The target is an MbtH family protein from Ralstonia.

Target sequence: MNRTSTGEAPSDFCVVVNDEGQYSLWRSDLPIPGGWRETGMAGNRQACIDYVDQVWTDMRPASLRQRQ

Starting nanobody, numbered sequentially along the chain: QVQLVESGGGLVQAGDSLRLSCAASGRNFSNYSEGWFRQALGKEREFVAVISGSGGITYYTDSVKGRFTISRDNAKNTVYLQMNSLKPEDTAVYYCARILRPYDYPDVTEDFVAYWGQGTQVTVSS

In silico complex, binder last:
Amino acid sequence: MNRTSTGEAPSDFCVVVNDEGQYSLWRSDLPIPGGWRETGMAGNRQACIDYVDQVWTDMRPASLRQRQ
Amino acid sequence: QVQLVESGGGLVQAGDSLRLSCAASGRNFSNYSEGWFRQALGKEREFVAVISGSGGITYYTDSVKGRFTISRDNAKNTVYLQMNSLKPEDTAVYYCARILRPYDYPDVTEDFVAYWGQGTQVTVSS
Repeated sequence: MNRTSTGEAPSDFCVVVNDEGQYSLWRSDLPIPGGWRETGMAGNRQACIDYVDQVWTDMRPASLRQRQ
Repeated sequence: QVQLVESGGGLVQAGDSLRLSCAASGRNFSNYSEGWFRQALGKEREFVAVISGSGGITYYTDSVKGRFTISRDNAKNTVYLQMNSLKPEDTAVYYCARILRPYDYPDVTEDFVAYWGQGTQVTVSS
């Protein structure tokens, strides 16, 4: 019931990615865990889930190798 | 759309075992962590176990460690929860969950659940 939030903006969540191309949700008010970095996507929880569903399912094996 | 469908729940006696299954629809099953939460009557839903997409990393809540084992079969798009040495306190609705959190971060909360199953009842009588 009592929330001690300091007036968090509509961007409560963000999307992070690691060096292996794996995606995850993260809370915008928490430090990014080591080995992960922001993708630049932030928003409400559902918006971030939708983003992951779009970008993670768009990877192809040839595209993955072309990065090198 | 992703659908998660649990099965294997039921009524058992203390000390018995059950195995829950969660069949996932959709693509890229092996990309995602999958897990289980449970909700006892009158309590908040709580984390039980999670397994990484590859199956190499697992976490369990303290009360089930040593008794429950999470596993996955990526060829069948299925996650399992083997529950041994069941106790009355394990009575709950068990929910399968697709979890989008850093796999190496130990705290698993509902904030990181992308999709929920409908739940399956497990009742353990003494």

All structures and binding changes here are predicted by computer, not measured.

Owing to the swap A114F in the binder's CDR3, the modelled complex weakens. The alanine sits against I49, on a target helix, and a phenyl ring may be too bulky for that spot. The variant yields no reliable pose, and the starting design remains the template, the best so far on which each variant is built.

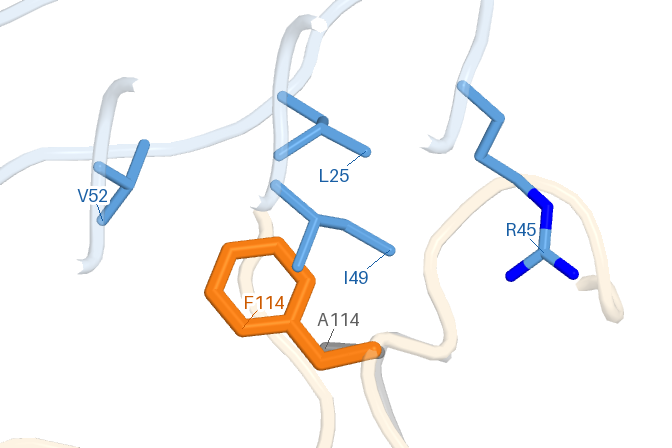
A114F near target L25, R45, I49 and V52, with the old side chain in gray, the new one in orange and target residues in blue. Throughout, dashed lines are the polar contacts of just the one model drawn; the description keeps to bonds found in a majority of the models.

Carrying N28D and D111T, the nanobody is probably a weaker binder than the template. N28, in CDR1, only grazes target T57, whereas D111, in CDR3, lies against target F13 and forms a salt bridge with target R27. Threonine cannot supply that charge, which makes it the likelier culprit, but the variant's placement is too uncertain to tell.

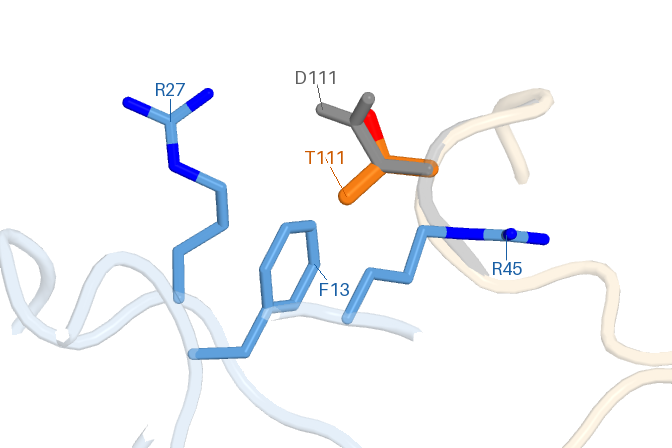
D111T beside target F13, R27 and R45, with the variant laid onto the template's pose.

With F112V, A114D and Y115F together in CDR3, predicted binding worsens. In the template, F112 covers target L25 and W26, A114 meets I49, and Y115 hydrogen-bonds to target D53. The swaps shrink one hydrophobic side chain, put a charge where a methyl group was and remove a hydroxyl. Any of these could hurt, and no trustworthy pose emerges.

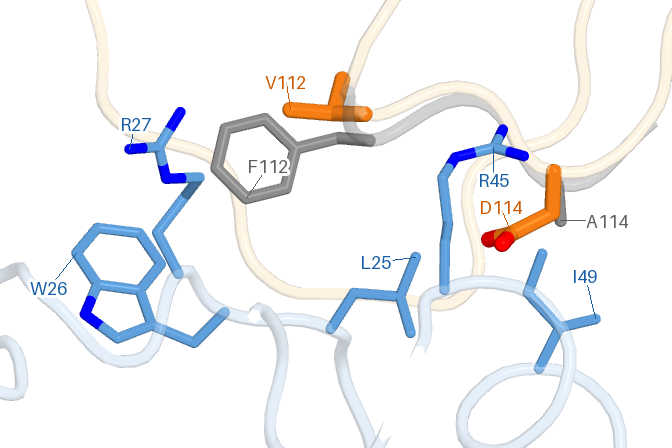
F112V and A114D near target L25, W26, R27, R45 and I49, overlaid on the template's pose.

P102D, Y103G and D111T render the binder less potent in the prediction. P102 nestles among target S24, W26, P33 and W36, with Y103 also leaning on W36. The variant gives up both rings and the charge at 111, and probably loosens CDR3 as well. It cannot be placed with confidence, so the blame stays shared.

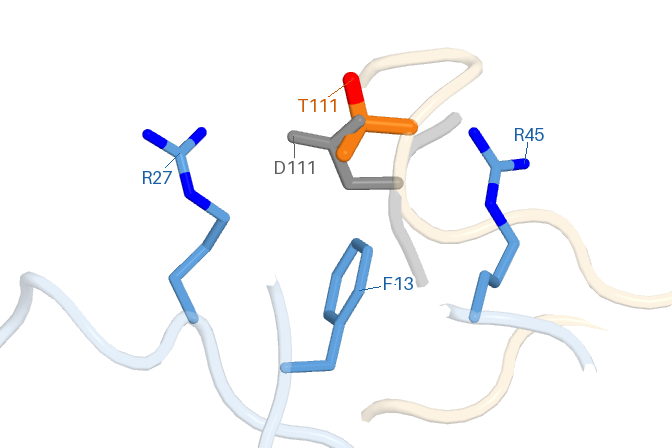
D111T with target F13, R27 and R45.

Due to Y32R and L100Y, the predicted interaction is greatly reinforced. In CDR1, Y32 simply rested on target W56. Arginine keeps that contact, hydrogen-bonds to the W56 backbone and forms a salt bridge with target D53. In CDR3, Y100 retains the leucine's backbone hydrogen bonds to target S24 and L25 and its packing against L25 and V52, while also reaching D53 with a hydrogen bond.

The target's acidic D53 thus gains two partners, apparently at little cost in packing. Neither swap is tested alone, so they share the credit. This variant becomes the template.

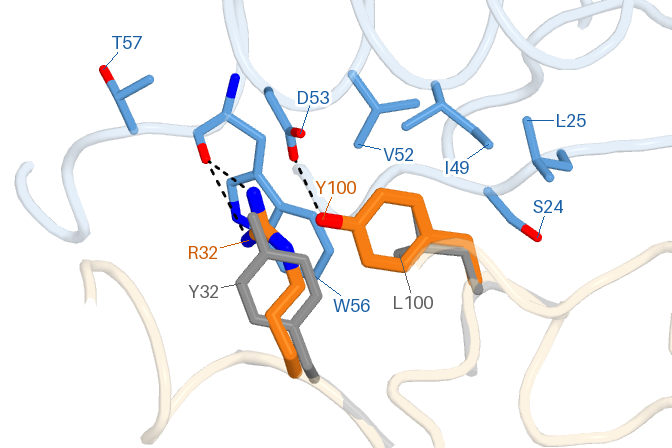
L100Y and Y32R among target S24, L25, I49, V52, D53, W56 and T57.

D104Y, E110D and A114V, all in CDR3, likely make the nanobody a far looser binder than the template. D104 hydrogen-bonds to target W36, E110 brushes target R45, and A114 touches I49. Larger side chains at 104 and 114 might disrupt those first and last contacts, but without a dependable pose that is a guess.

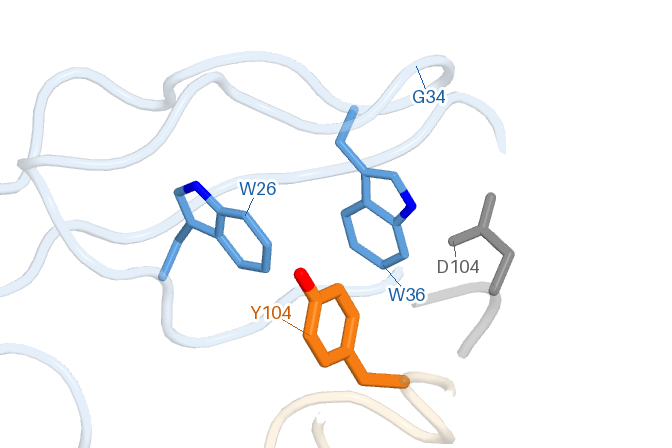
D104Y near target W26, G34 and W36, with the variant superimposed on the template's pose.

Owing to R101V, the modelled complex strengthens greatly. Both residues hydrogen-bond to target S24 through their backbone, so the contacts do not explain the gain. Perhaps a compact, nonpolar side chain supports this stretch of CDR3 better than a long, charged one. The swap joins the template.

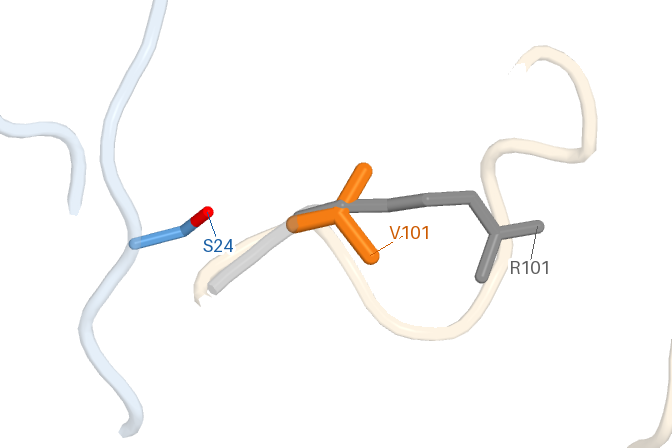
R101V next to target S24.

Carrying G53H, D104N and D107Y, the nanobody is probably a stronger binder than the template. N104 keeps the hydrogen bond to target W36 and adds one to the backbone of G34, plausibly because an amide can donate as well as accept. The binder's H53, in CDR2, just reaches target Q22, while its Y103 loses contact with that residue. Position 107 has no lasting contact before or after. N104 offers the clearest explanation, though it is not isolated, and all three swaps go forward.

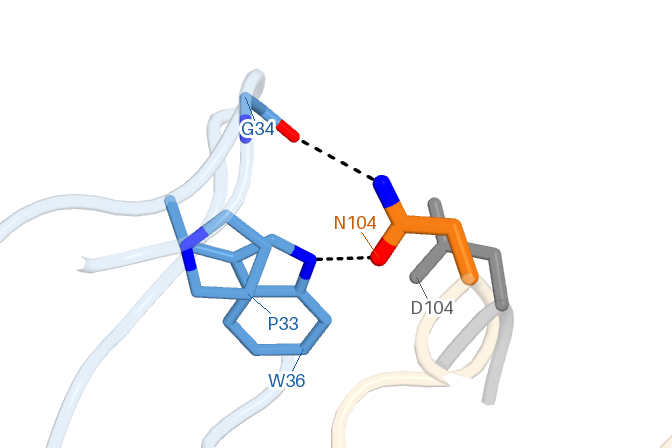
D104N beside target P33, G34 and W36.

With D111N, predicted binding worsens sharply. The salt bridge to target R27 disappears, along with the packing there and the backbone hydrogen bond to R45, leaving faint contacts with F13, L25 and R45. Asparagine is nearly the same size as aspartate, so the negative charge seems to be what matters. That also fits both D111T variants.

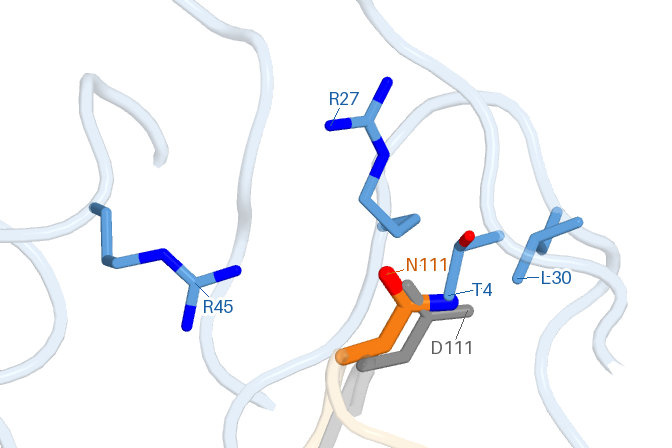
D111N with target T4, R27, L30 and R45, the old binder laid onto the new pose.

V113T renders the binder less potent in the model. Its own backbone hydrogen bond to target R45 survives, and binder residues 31, 32 and 53 even gain hydrogen bonds. However, Y100 and V101 lose theirs to target S24, and R32 no longer lies against W56. The added hydroxyl may shift CDR3, trading central contacts for less useful ones.

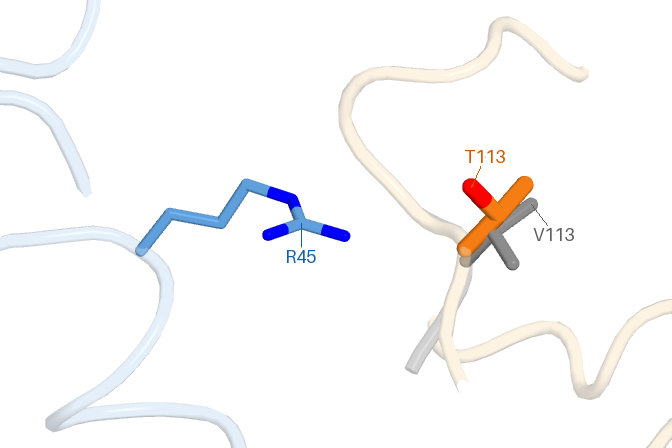
V113T next to target R45.

With Y103V and Y105W, the predicted interaction is essentially undisturbed. Valine only skims target W36, where the tyrosine made solid contact, while tryptophan keeps the contact with W26 and extends to P33. Binder N31 also gains a hydrogen bond to the backbone of target T57. Losses and gains may cancel, and the template is kept.

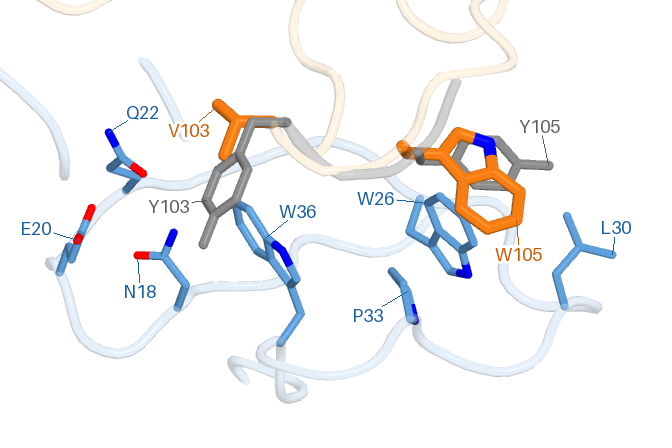
Y105W and Y103V among target N18, E20, Q22, W26, L30, P33 and W36.

S30T and Y105R likely make the nanobody a much looser binder than the template. In CDR1, T30 turns a glancing contact with target D58 into a hydrogen bond. But R105 touches P33 in place of W26, and binder D111 stops lying against target R27. Since tyrosine and tryptophan both reach W26, an aromatic ring at 105 looks valuable, although neither swap is tested alone.

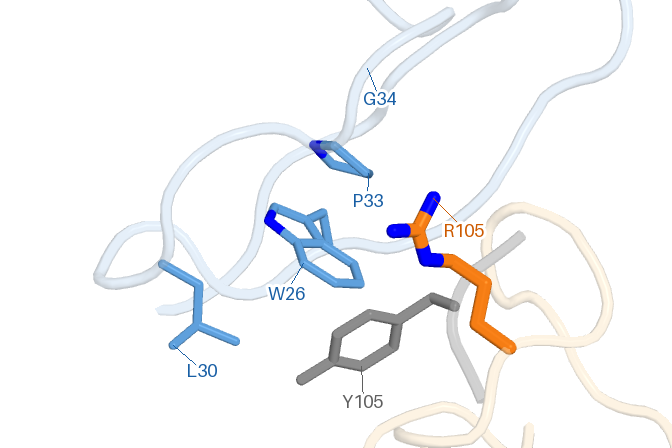
Y105R near target W26, L30, P33 and G34.

Owing to H53Y and A114F, the modelled complex weakens severely, and no convincing pose is found. The binder's H53 has only a slight contact with target Q22 to lose. A114F already fared badly alone, so crowding near target I49 is again a reasonable suspect.

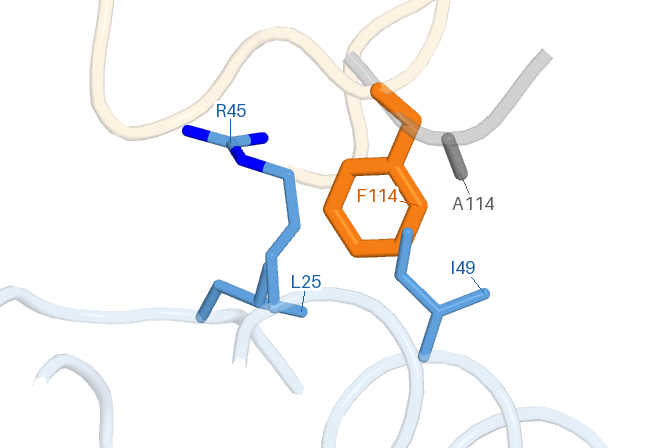
A114F beside target L25, R45 and I49.

Carrying V101T, the nanobody is probably a weaker binder than the template. Positions 100 and 101 both lose their backbone hydrogen bonds to target S24, N104 loses its bond to G34, and D111 sits less snugly on target R27. New contacts from binder H53 to Q22 and F112 to R27 evidently do not compensate. Threonine has valine's shape, so this result and the earlier arginine suggest that 101 prefers a nonpolar side chain.

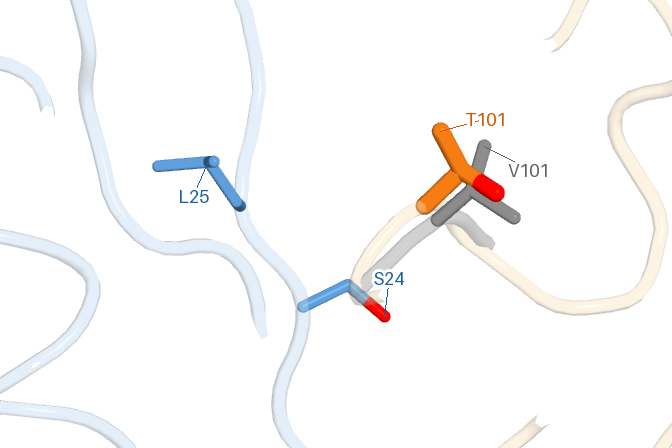
V101T with target S24 and L25.

With R27N and S30H in the binder's CDR1, predicted binding holds about level. The binder's R27 touched target T57, a contact asparagine gives up. H30 lies against target R60 and hydrogen-bonds to it, where serine only brushed D58, and binder N31 gains a bond to the T57 backbone. This edge of the interface seems to accept different arrangements, and the template stays.

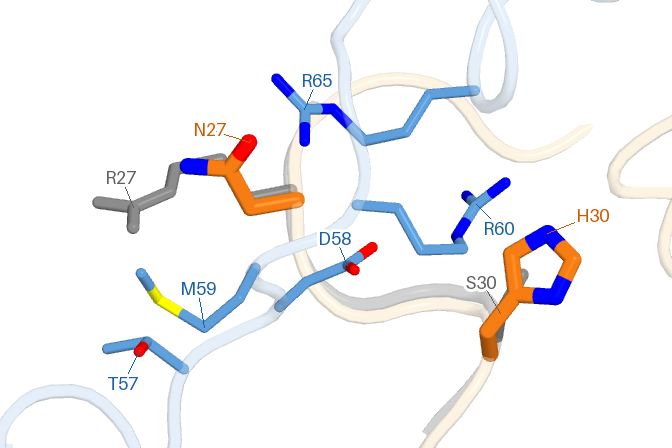
S30H and R27N near target T57, D58, M59, R60 and R65.

H53S and N104V render the binder far less potent in the prediction. Serine loses only a light touch on target Q22, but valine, with no polar group in its side chain, forfeits the hydrogen bonds to G34 and W36. Binder Y103 also slips off W36, and D111 loses its packing against target R27. The missing amide is the more plausible cause.

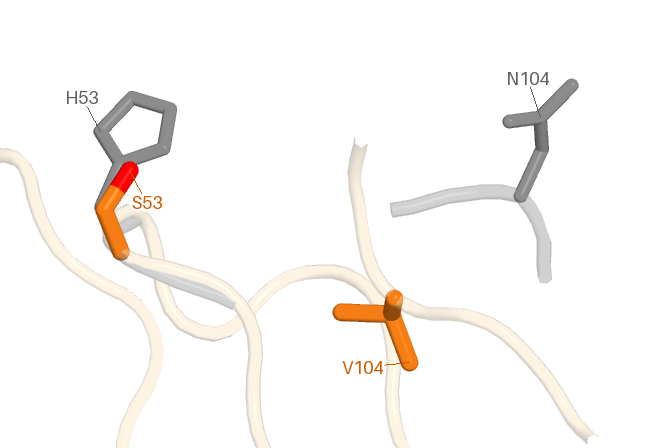
N104V and H53S, with the old binder laid onto the new pose and no target residue close enough to draw.

Due to N31H, R32A and H53L, the predicted interaction is badly undermined. Residue 31 moves from target W56 and D58 to M59, while leucine grazes Q22 much as histidine did. Alanine at 32 loses the salt bridge to target D53 and both the packing and hydrogen bond at W56, and binder Y100 no longer presses against D53. Losing the arginine probably matters most, though the swaps are not separated.

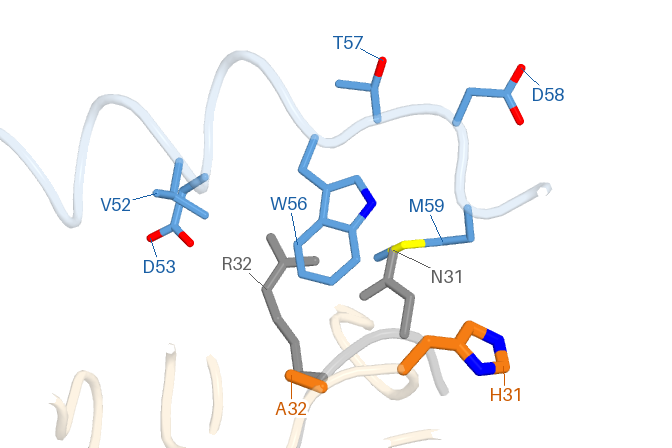
N31H and R32A with target V52, D53, W56, T57, D58 and M59.

P102A likely makes the nanobody a far looser binder than the template. Alanine still touches target W26 and W36 and makes a backbone hydrogen bond to S24, but it lacks proline's packing against S24 and P33. The ring probably both fills the space by the tryptophans and stiffens CDR3, and a hydrogen bond appears to be a poor substitute.

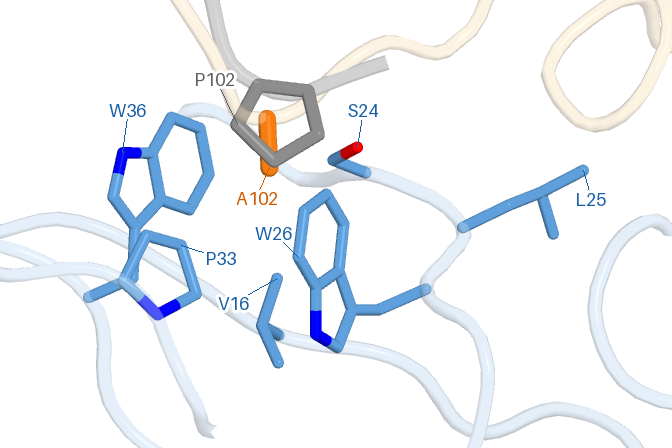
P102A among target V16, S24, L25, W26, P33 and W36.

Owing to Y100H, N104D and Y115T, the modelled complex weakens greatly. In the template, Y100 spans target L25, I49, V52 and D53, and both tyrosines hydrogen-bond to D53. Shorter side chains may fall short of it, while aspartate at 104 did not make the bond to G34 in earlier designs. With no credible pose, these explanations remain tentative.

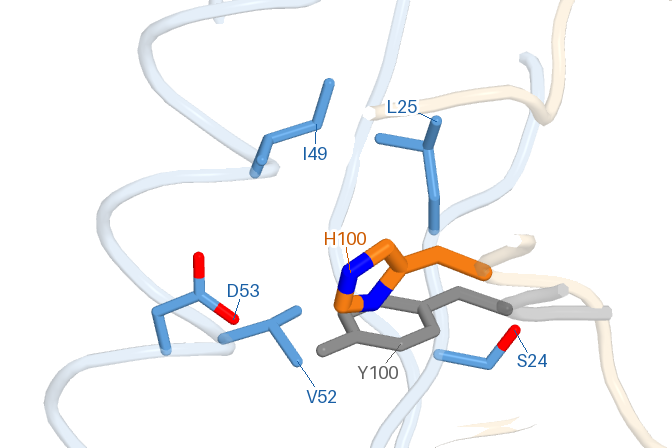
Y100H near target S24, L25, I49, V52 and D53.

The best design overall carries Y32R, G53H, L100Y, R101V, D104N and D107Y. It is predicted to bind far better than the starting nanobody, with a confidently modelled interface.

Final sequence: QVQLVESGGGLVQAGDSLRLSCAASGRNFSNRSEGWFRQALGKEREFVAVISHSGGITYYTDSVKGRFTISRDNAKNTVYLQMNSLKPEDTAVYYCARIYVPYNYPYVTEDFVAYWGQGTQVTVSS

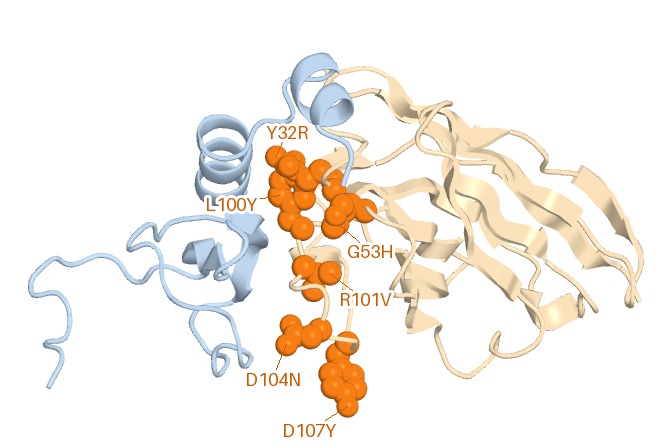
The final complex, with the target in pale blue, the binder in pale orange and the side chains that differ from the start as orange spheres.

The predictions favor a binder whose CDR3 backbone pairs with the target strand at S24 and L25. Along that stretch they favor tyrosine at 100, reaching across to the target helix, a compact nonpolar valine at 101, and proline at 102 against target W26 and W36. An aspartate at 111 to meet target R27 is among the clearest preferences.

Variants with several swaps give more tentative support to arginine at 32 for target D53 and W56, asparagine at 104 for G34 and W36, and an aromatic ring at 105 for W26. The binder's F112 and Y115 look worth keeping too, while its positions 27, 30 and 103 appear to allow some change.

The predictions argue against neutralizing 111, removing the proline, putting threonine at 101 or 113, or enlarging A114 beside target I49. Extra hydrogen bonds at the rim do not appear to make up for disturbing these central contacts.